The target was a bacterial polyketide cyclase with the sequence: MKNASEYLAHLKSLIILDPQVSHWTVVREEAQGDGGLFRYRLALQDGGLLEMVERFRVVAGEVQVGMYAFHWQDANGALVRRWDNAAHHPEISTYPHHVHEGAEDHVLPHEPVSAERILALVARGA

The starting binder was an antibody Fv with the sequence: VH: QVQLVQSGAEVKKPGASVKVSCKAFGYDITYYYMHWVRQAPGQGLEWVGWIDPFNGNTNYAQKFQGRVTMTRDTSISTAYMELSRLRSDDTAVYYCARYYEYPDAFDIWGQGTMVTVSS VL: DIQMTQSPSSVSASVGDRVTIACRASESVDTFLNWYQQRPGKAPQLLIYAASTLQSGVPSRFSGSGSGTDFTLTINSLQPEDFATYYCQQSKSTPLTFGGGTKLEIK

Structure prediction before any mutation:
């Protein structure tokens, strides 16, 4: 990736080609040189929702993901999983990275993630 | 440990300016909007605006347009709010607050800076 | 701008009581509604986001409900540390706006 705009274009192509996505909207999108952010809201074929928020920068051709929140809910609006790195759970071995599974207070360790990884993880659990 | 530490209390005369600092610890300030919220004595909370510390972009509430300037110095992890042409009704505690874009809430607050404007 | 109206402006209650605080938006904010607790002389702290989701570390005696324009914060079995001022806040659109606050006092 050479810059923020190329990364955003890459992610949008992944979403467009992803068979689990029925439609999606751009809630926010900014690219300024090597830095950017996005908030994409994906309606899933099973009636679920995936909201993806990421701030990033491209340094020496590599994407560095900073803040992220990936919220997955089922067709009834109930939480399936949310991956985020808000530094609120210092007890978790992967701090600040964690996942909420099934309920907000059910917090588990999780390695850092990016939007591309999350699309794959959600597809496997669908 | 994530925290926001603000500069100390200020006493100013009408017509002066004040610049409040907000230093971030334990996270990279370029990854979150920084908002400023004020609270006059005995009153509720009032939104002043935000800065994106990554690029310096800002958004101010209309009532502060032309009087407020928000800046940052990413090398020292610090955001600033400057309010000019102070009036007595600008007397308030000024808070910086980190905005977590999902779920759209202020998850970390500074301790507040009292600004007193009196003649 | 979206106006937020809280009621009541103050409430007197005893330890162990159930307290309910209402918040109304002048137009729909969907679930972009947060609740903050502010103890005297302290900064606000996030209690509830997305109308009903408890922030990490918030006791389960707190709950939020509502969507659109009408929201409630409920405190079950009130504790001494819960005597504070509570604010709702919409995050749907700028300018971000707060309710006028509800002061919860010990009876």
């Amino acid at each position: 990736m050479k810059n923020a705009s190329e990364y955003l274009a890459h992610l949008k192509s992944l979403i467009i080609l992803d068979p689990q996505v029925s439609h999606w909207t751009v809630v926010r999108e900014e690219a300024q040189g090597d830095g950017g952010l996005f908030r994409y809201r994906l309606a899933l074929q099973d009636g679920g929702l995936l909201e993806m928020v990421e701030r990033f920068r491209v340094v020496a051709g590599e994407v560095q993901v900073g803040m992220y929140a990936f919220h997955w809910q089922d067709a009834n609006g109930a939480l399936v999983r949310r991956w985020d790195n808000a530094a609120h759970h210092p007890e978790i071995s992967t701090y600040p990275h964690h996942v909420h599974e099934g309920a907000e207070d059910h917090v588990l360790p999780h390695e850092p993630v990016s939007a591309e990884r999350i699309l794959a993880l959600v597809a496997r659990g669908a | 440990q994530v925290q926001l530490v603000q500069s100390g209390a200020e006493v100013k005369k009408p017509g002066a300016s004040v610049k409040v600092s907000c230093k971030a610890f334990g996270y990279d300030i370029t990854y979150y909007y920084m908002h400023w919220v004020r609270q006059a004595p005995g009153q509720g909370l009032e939104w002043v605006g935000w800065i994106d510390p990554f690029n310096g972009n800002t958004n101010y509430a209309q009532k502060f347009q032309g009087r407020v300037t928000m800046t940052r110095d990413t090398s020292i992890s610090t955001a600033y709010m400057e309010l000019s042409r102070l009036r007595s009704d600008d007397t308030a505690v000024y808070y910086c607050a980190r905005y977590y874009e999902y779920p759209d809430a202020f998850d970390i607050w500074g301790q507040g800076t009292m600004v007193t404007v009196s003649s | 701008d979206i106006q937020m109206t809280q009621s009541p402006s103050s409430v007197s209650a005893s330890v162990g009581d159930r307290v309910t605080i209402a918040c109304r938006a002048s137009e729909s904010v969907d679930t972009f509604l947060n609740w903050y607790q502010q103890r005297p002389g302290k900064a606000p702290q996030l209690l509830i986001y997305a109308a009903s989701t408890l922030q990490s570390g918030v006791p389960s005696r707190f709950s939020g409900s509502g969507s659109g324009t009408d929201f409630t914060l409920t405190i079950n079995s009130l504790q001494p540390e819960d005597f504070a001022t509570y604010y709702c806040q919409q995050s749907k659109s700028t300018p971000l706006t707060f309710g006028g606050g509800t002061k919860l006092e010990i009876k």

The site lay across a set of strands and neighbouring loops. The strands presented Arg28, Arg39, Arg55 and Arg57, the acidic Glu30, and nonpolar side chains including Leu37, Val53, Met67 and Ala69, while one loop contributed Ala86, His88 and His89. Target residues carry no prefix here, and the binder's heavy and light chains are marked H: and L:. Numbering runs sequentially along each chain and follows no antibody scheme. All structures and binding outcomes were predicted, and none was measured.

## Step 1: H:Asp28

What H:Asp28→Asn produced was far weaker predicted binding than that of the starting design. In CDR-H1, the aspartate had formed a salt bridge with Arg57. Asparagine is similar in size but neutral, which suggested that the charge mattered, although the variant could not be placed reliably on the target.

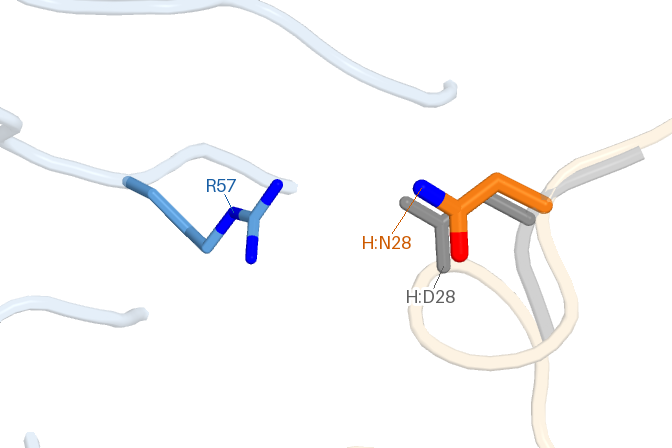
H:Asp28→Asn beside Arg57, with the old side chain in gray, the new one in orange and the target in blue. Only one of the repeated predictions is pictured each time, with dashes for its possible hydrogen bonds; the text counts only contacts that most of the models share.

## Step 2: H:Asn55

Under H:Asn55→Leu, the modelled interface became neither appreciably stronger nor weaker. The CDR-H2 asparagine had hydrogen-bonded to Gln32 and rested against it, whereas leucine lay against Glu30. H:Tyr100 also lost contact with Met67. The polar link to Gln32 appeared dispensable, and the starting design was retained.

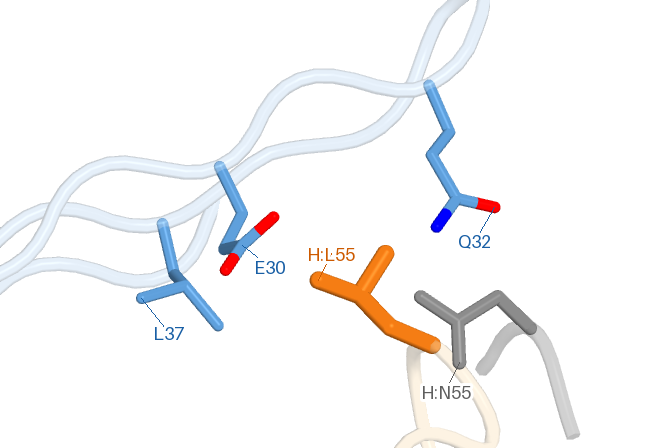
H:Asn55→Leu with target residues Glu30, Gln32 and Leu37.

## Step 3: H:Tyr31

The H:Tyr31→Trp variant's predicted affinity rose far above that of the starting design. Tyrosine at this CDR-H1 position had packed against Arg55, Arg57 and Gly66, and tryptophan kept these partners while reaching Phe56. Its broader ring probably covered the strand surface more fully. Elsewhere, the H:Thr30 backbone gained a hydrogen bond to Arg57, H:Arg98 gained one to the Ala86 backbone, and L:Phe32 met Val27. The mutation was carried forward.

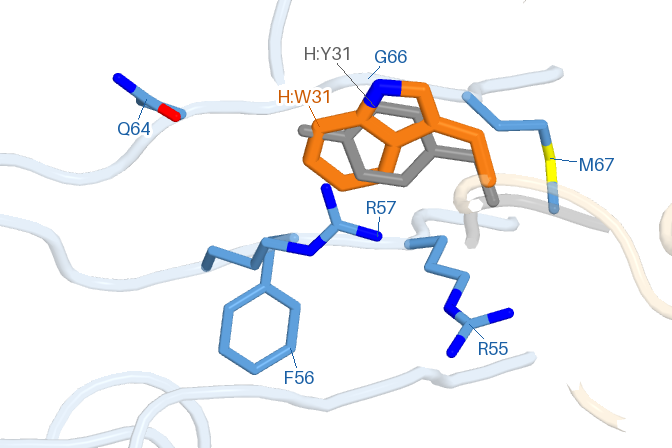
H:Tyr31→Trp with target residues Arg55, Phe56, Arg57, Gln64, Gly66 and Met67.

## Step 4: H:Pro103

It seemed from the prediction that H:Pro103→Gln left affinity higher than in the best design so far. Direct contacts did not explain this, since the CDR-H3 proline had only grazed Arg39 and glutamine only grazed His88. Removing proline's backbone constraint may have let the loop settle differently. H:Tyr100 gained packing against His88 and L:Ser56 a hydrogen bond to His89, while H:Tyr102 parted from Glu51 and L:Phe32 from Val27. The glutamine was kept alongside H:Trp31.

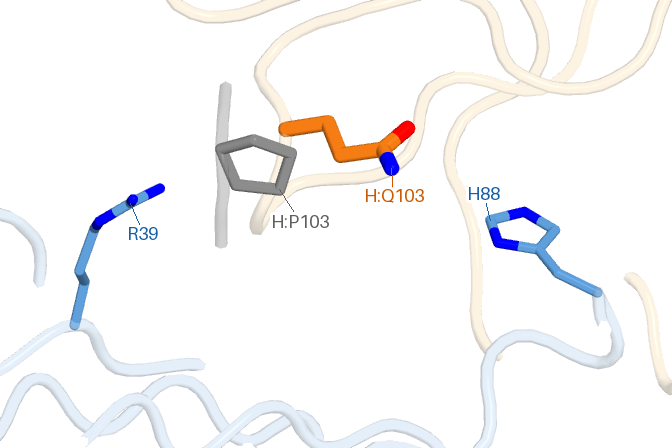
H:Pro103→Gln with target residues Arg39 and His88.

## Step 5: H:Trp31, H:Glu101 and H:Gln103

In silico, the combination of H:Trp31→Tyr, H:Glu101→Asp and H:Gln103→Glu lowered affinity. The restored tyrosine touched only Gly66 and Met67. In CDR-H3, the shorter H:Asp101 exchanged a salt bridge with Arg28 for one with Arg55 and lost contact with Val53, while H:Glu103 merely brushed Arg39. H:Asp52 lost its own bridge to Arg55, and His88 lost its packing with H:Tyr100 and its hydrogen bond to H:Asp107. Step 3 made the removal of tryptophan a likely contributor, but the effects could not be separated.

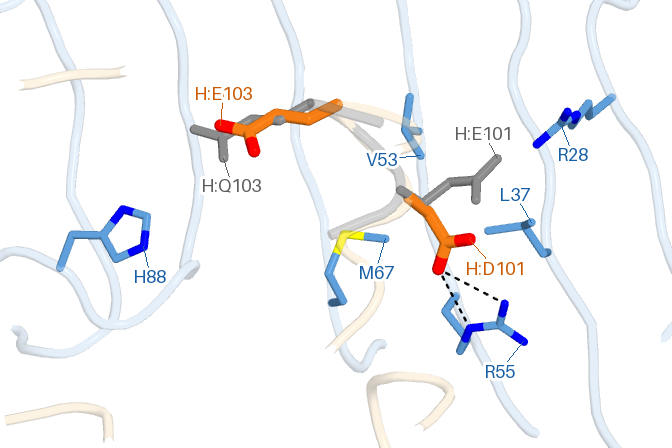
H:Glu101→Asp and H:Gln103→Glu with target residues including Arg28, Val53, Arg55 and His88.

## Step 6: H:Asp52

For H:Asp52→Tyr, the computed verdict was a roughly equivalent binder. This CDR-H2 position gave up its salt bridge with Arg55, but tyrosine lay against that arginine and hydrogen-bonded to Arg57. Among other shifts, Arg55 gained a salt bridge with H:Glu101 and contact with H:Tyr33, while L:Ser56 lost its bond to His89. The gains and losses plausibly cancelled, and the mutation was not kept.

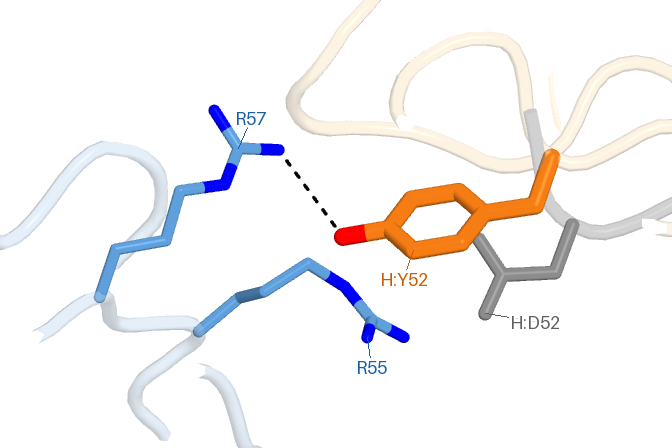
H:Asp52→Tyr with target residues Arg55 and Arg57.

## Step 7: H:Asp52, H:Asp104 and H:Asp107

Together, H:Asp52→Ile, H:Asp104→Asn and H:Asp107→Lys produced far weaker predicted binding. H:Asp52 had paired with Arg55, and in CDR-H3, H:Asp104 had paired with Arg39 and H:Asp107 had hydrogen-bonded to His88. No dependable model of the new complex emerged. Removing three acids and adding a lysine probably suited the arginine-rich site poorly, though no single mutation could be blamed.

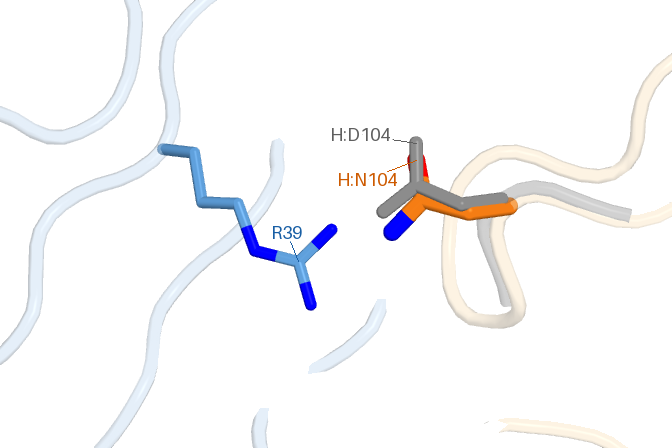
H:Asp104→Asn beside target Arg39, with the variant laid onto the earlier design's pose.

## Step 8: H:Tyr102

Under H:Tyr102→Val, the interface was predicted to become weaker. The CDR-H3 tyrosine had packed against Ala69, His71 and Arg82 and hydrogen-bonded to His71. Valine preserved the backbone hydrogen bond to Arg39 and touched Val53 and Ala69, but reached neither His71 nor Arg82. A small nonpolar side chain apparently could not replace the long ring and its hydroxyl.

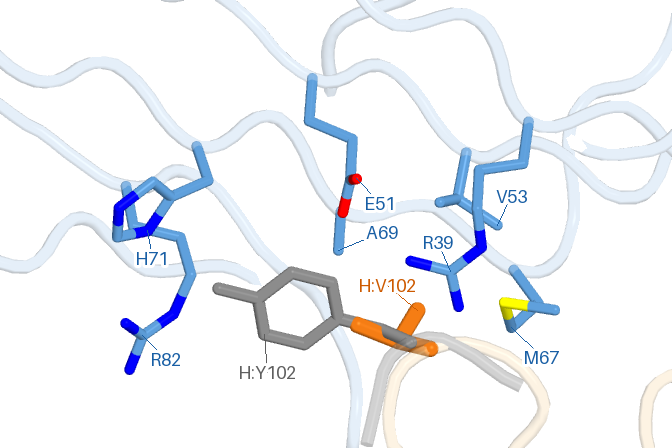
H:Tyr102→Val with target residues including Arg39, Val53, Ala69, His71 and Arg82.

## Step 9: H:Phe54

The H:Phe54→Glu variant's computed affinity stayed about level with the best design so far. In CDR-H2, ring packing against Arg57 gave way to salt bridges with Arg55 and Arg57. H:Asn57 gained a hydrogen bond to Gln32, and the H:Thr30 backbone lost its bond to Arg57. The new ion pairs may only have repaid the lost contacts and the cost of stripping water from the charges. Phenylalanine was retained.

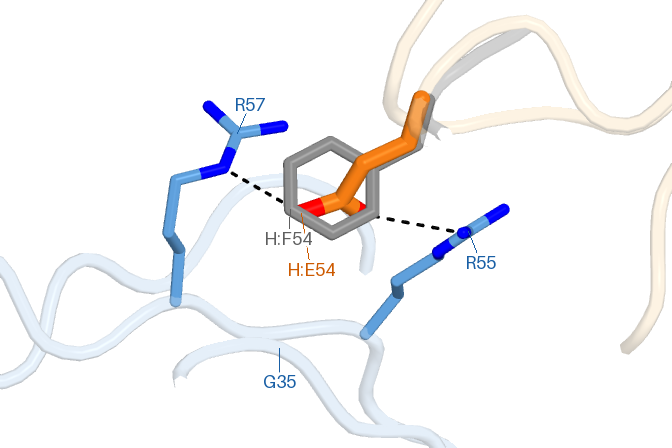
H:Phe54→Glu with target residues Gly35, Arg55 and Arg57.

## Step 10: H:Tyr32, H:Phe54 and L:Ser56

It appeared that H:Tyr32→Asp, H:Phe54→Trp and L:Ser56→Asn jointly left predicted affinity lower. In CDR-H1, aspartate scarcely reached Met67, against which the tyrosine had rested. Tryptophan lay on Arg57 as phenylalanine had, while the CDR-L2 asparagine did not reproduce serine's hydrogen bond to His89. H:Arg98 also lost its bond to Ala86. Poorer coverage of the nonpolar Met67 was one plausible cause, but it was not tested alone.

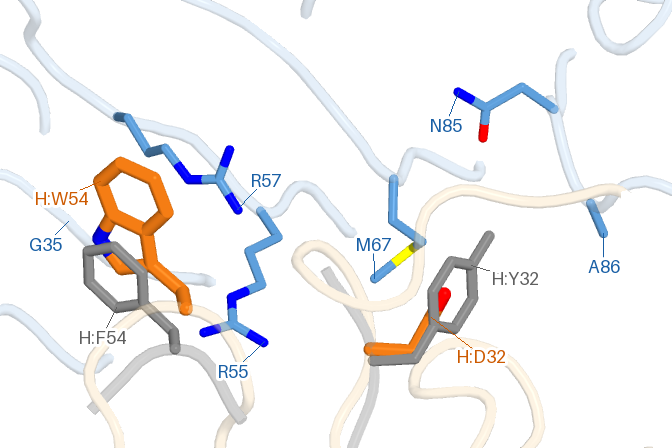
H:Phe54→Trp and H:Tyr32→Asp with target residues including Arg55, Arg57, Met67 and Ala86.

## Step 11: H:Tyr33

In silico, H:Tyr33→Arg did not appreciably alter affinity. The CDR-H1 tyrosine's hydrogen bond to Glu30 became a salt bridge, but the new positive charge also sat near Arg28, so repulsion may have offset attraction. H:Glu101 lost its packing against Arg28, and H:Asn57 gained a hydrogen bond to Gln32. The mutation was not carried forward.

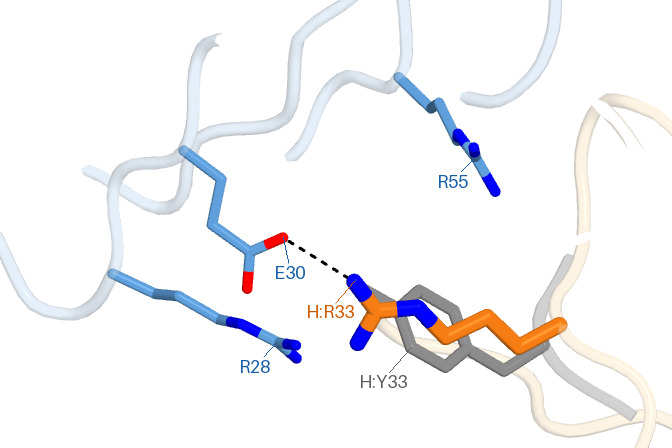
H:Tyr33→Arg with target residues Arg28, Glu30 and Arg55.

## Step 12: H:Asp52, H:Tyr100 and H:Glu101

For H:Asp52→Glu, H:Tyr100→Leu and H:Glu101→Gln together, the predicted verdict was a greatly impaired binder. H:Glu52 maintained the salt bridge with Arg55. In CDR-H3, leucine kept Met67 and Ala86 but lost His88, and glutamine lost both the bridge to Arg28 and contact with Val53. The neighbouring H:Tyr102 left His71 and Arg82 for Asp84. The damage thus seemed to spread along the loop, although its source was not isolated.

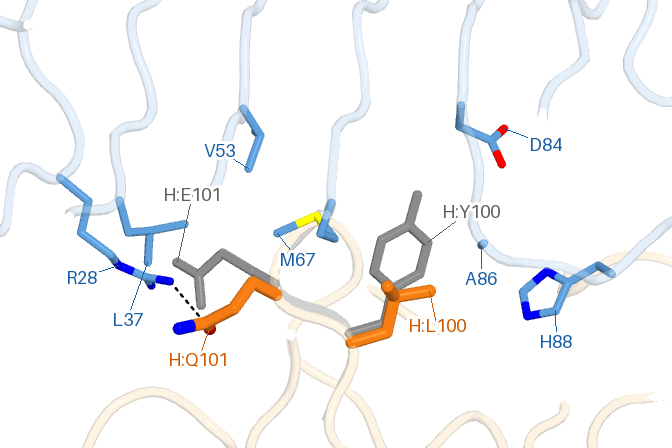
H:Glu101→Gln and H:Tyr100→Leu with target residues including Arg28, Val53, Met67, Asp84 and His88.

## Step 13: H:Tyr33, H:Phe54 and H:Asn55

What H:Tyr33→Arg, H:Phe54→Gln and H:Asn55→Ser produced was essentially unaltered binding in the model. Arginine again paired with Glu30 near a like charge, this time Arg55. Glutamine made only glancing contact where phenylalanine had packed against Arg57, and serine, like the asparagine before it, hardly touched Gln32. As in step 9, H:Asn57 gained a bond to Gln32 and the H:Thr30 backbone lost one to Arg57. This region appeared tolerant, and the best design so far was unchanged.

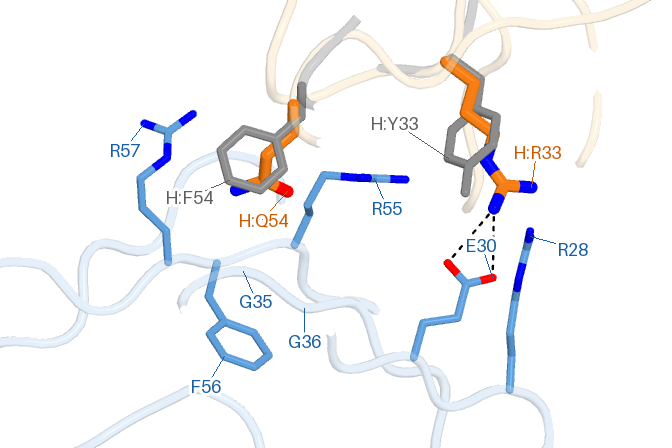
H:Phe54→Gln and H:Tyr33→Arg with target residues including Arg28, Glu30, Arg55 and Arg57.

## Step 14: H:Thr30, H:Phe54 and L:Phe32

Under H:Thr30→Ile, H:Phe54→Asp and L:Phe32→Tyr, the modelled interface became stronger. Aspartate formed salt bridges with Arg55 and Arg57 while still packing against Arg57. In CDR-H1, isoleucine gave up threonine's hydrogen bonds to Arg57, and in CDR-L1, tyrosine skimmed Val27 and Arg41 where phenylalanine had made no lasting contact. H:Asn55 and H:Asn57 engaged Gln32, although H:Asp52 came close to the similarly charged Glu30. The new salt bridges may have helped, but glutamate had made the same pairings without benefit in step 9, so the gain could be assigned only to the combination. All three mutations were kept.

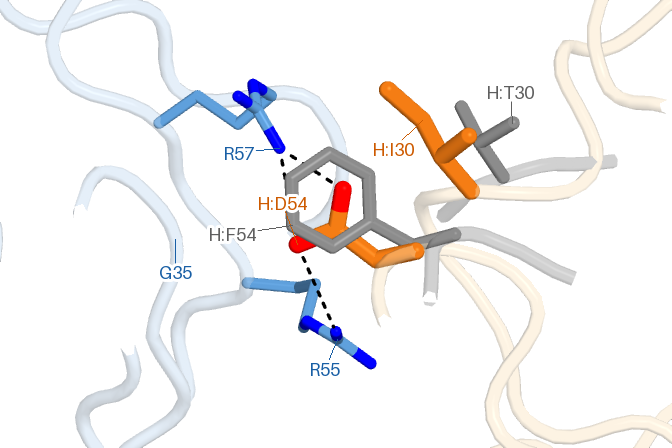
H:Phe54→Asp and H:Thr30→Ile with target residues Gly35, Arg55 and Arg57.

## Step 15: H:Arg98, H:Tyr102 and H:Asp107

With H:Arg98→Lys, H:Tyr102→Asn and H:Asp107→Asn, expected affinity sank far below that of the best design so far. Each of these CDR-H3 positions lost contacts. Lysine no longer bonded to the Ala86 backbone, H:Asn102 retained only Ala69 and its backbone bond to Arg39, and H:Asn107 released His88, as did H:Tyr100. The combined retreat from His71, Arg82 and the target's loop probably explained the size of the loss.

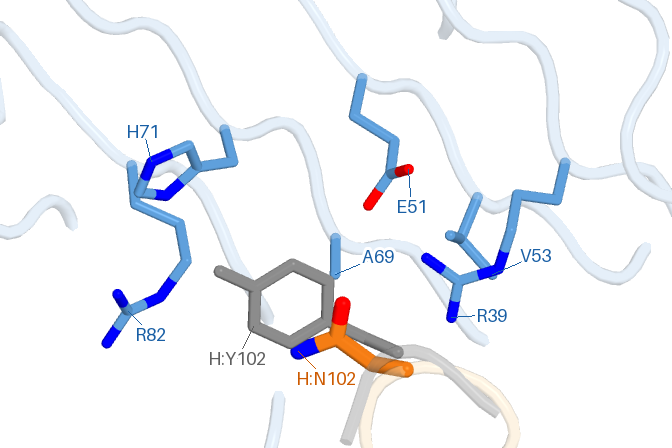
H:Tyr102→Asn with target residues including Arg39, Val53, Ala69, His71 and Arg82.

## The resulting design and the target's preferences

The best design overall came from step 14 and had the sequence: VH: QVQLVQSGAEVKKPGASVKVSCKAFGYDIIWYYMHWVRQAPGQGLEWVGWIDPDNGNTNYAQKFQGRVTMTRDTSISTAYMELSRLRSDDTAVYYCARYYEYQDAFDIWGQGTMVTVSS VL: DIQMTQSPSSVSASVGDRVTIACRASESVDTYLNWYQQRPGKAPQLLIYAASTLQSGVPSRFSGSGSGTDFTLTINSLQPEDFATYYCQQSKSTPLTFGGGTKLEIK

It differed from the start by H:Thr30→Ile, H:Tyr31→Trp, H:Phe54→Asp, H:Pro103→Gln and L:Phe32→Tyr. Its predicted binding was far better, and its interface was modelled with confidence.

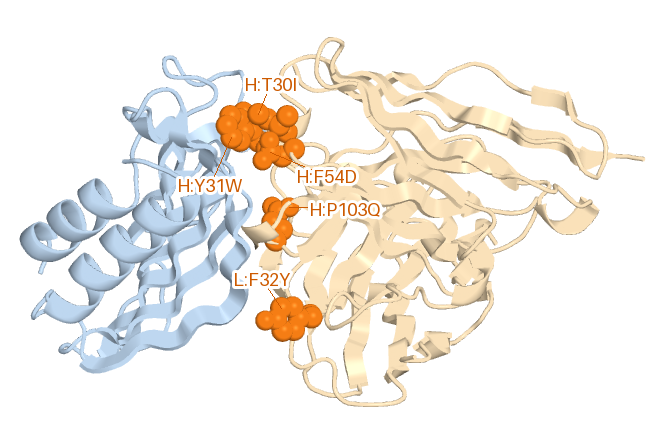
The whole final complex, with the target in pale blue, the binder in pale orange and side chains that differ from the start as orange spheres.

The predictions favored a heavy-chain interface of large aromatic side chains and acids facing the target's arginines. Single mutations supported tryptophan at H:31, spread over Arg55, Phe56 and Arg57, and tyrosine at H:102, reaching His71 and Arg82. They also favored glutamine over proline at H:103 and aspartate over asparagine at H:28, although the initial bridge from H:Asp28 to Arg57 was not among the final contacts.

Combined mutations gave less direct support for aromatic rings at H:32 and H:100 against Met67, arginine at H:98 beside Ala86, and acids at H:101, H:104 and H:107 facing Arg28, Arg39 and His88, respectively. Positions H:33, H:52, H:54 and H:55 accepted quite different side chains, and new salt bridges from single mutations there brought no clear gain. The changes to avoid, on these predictions, were shrinking the aromatics that carried the interface, neutralizing H:Asp28, and stripping negative charge from CDR-H3.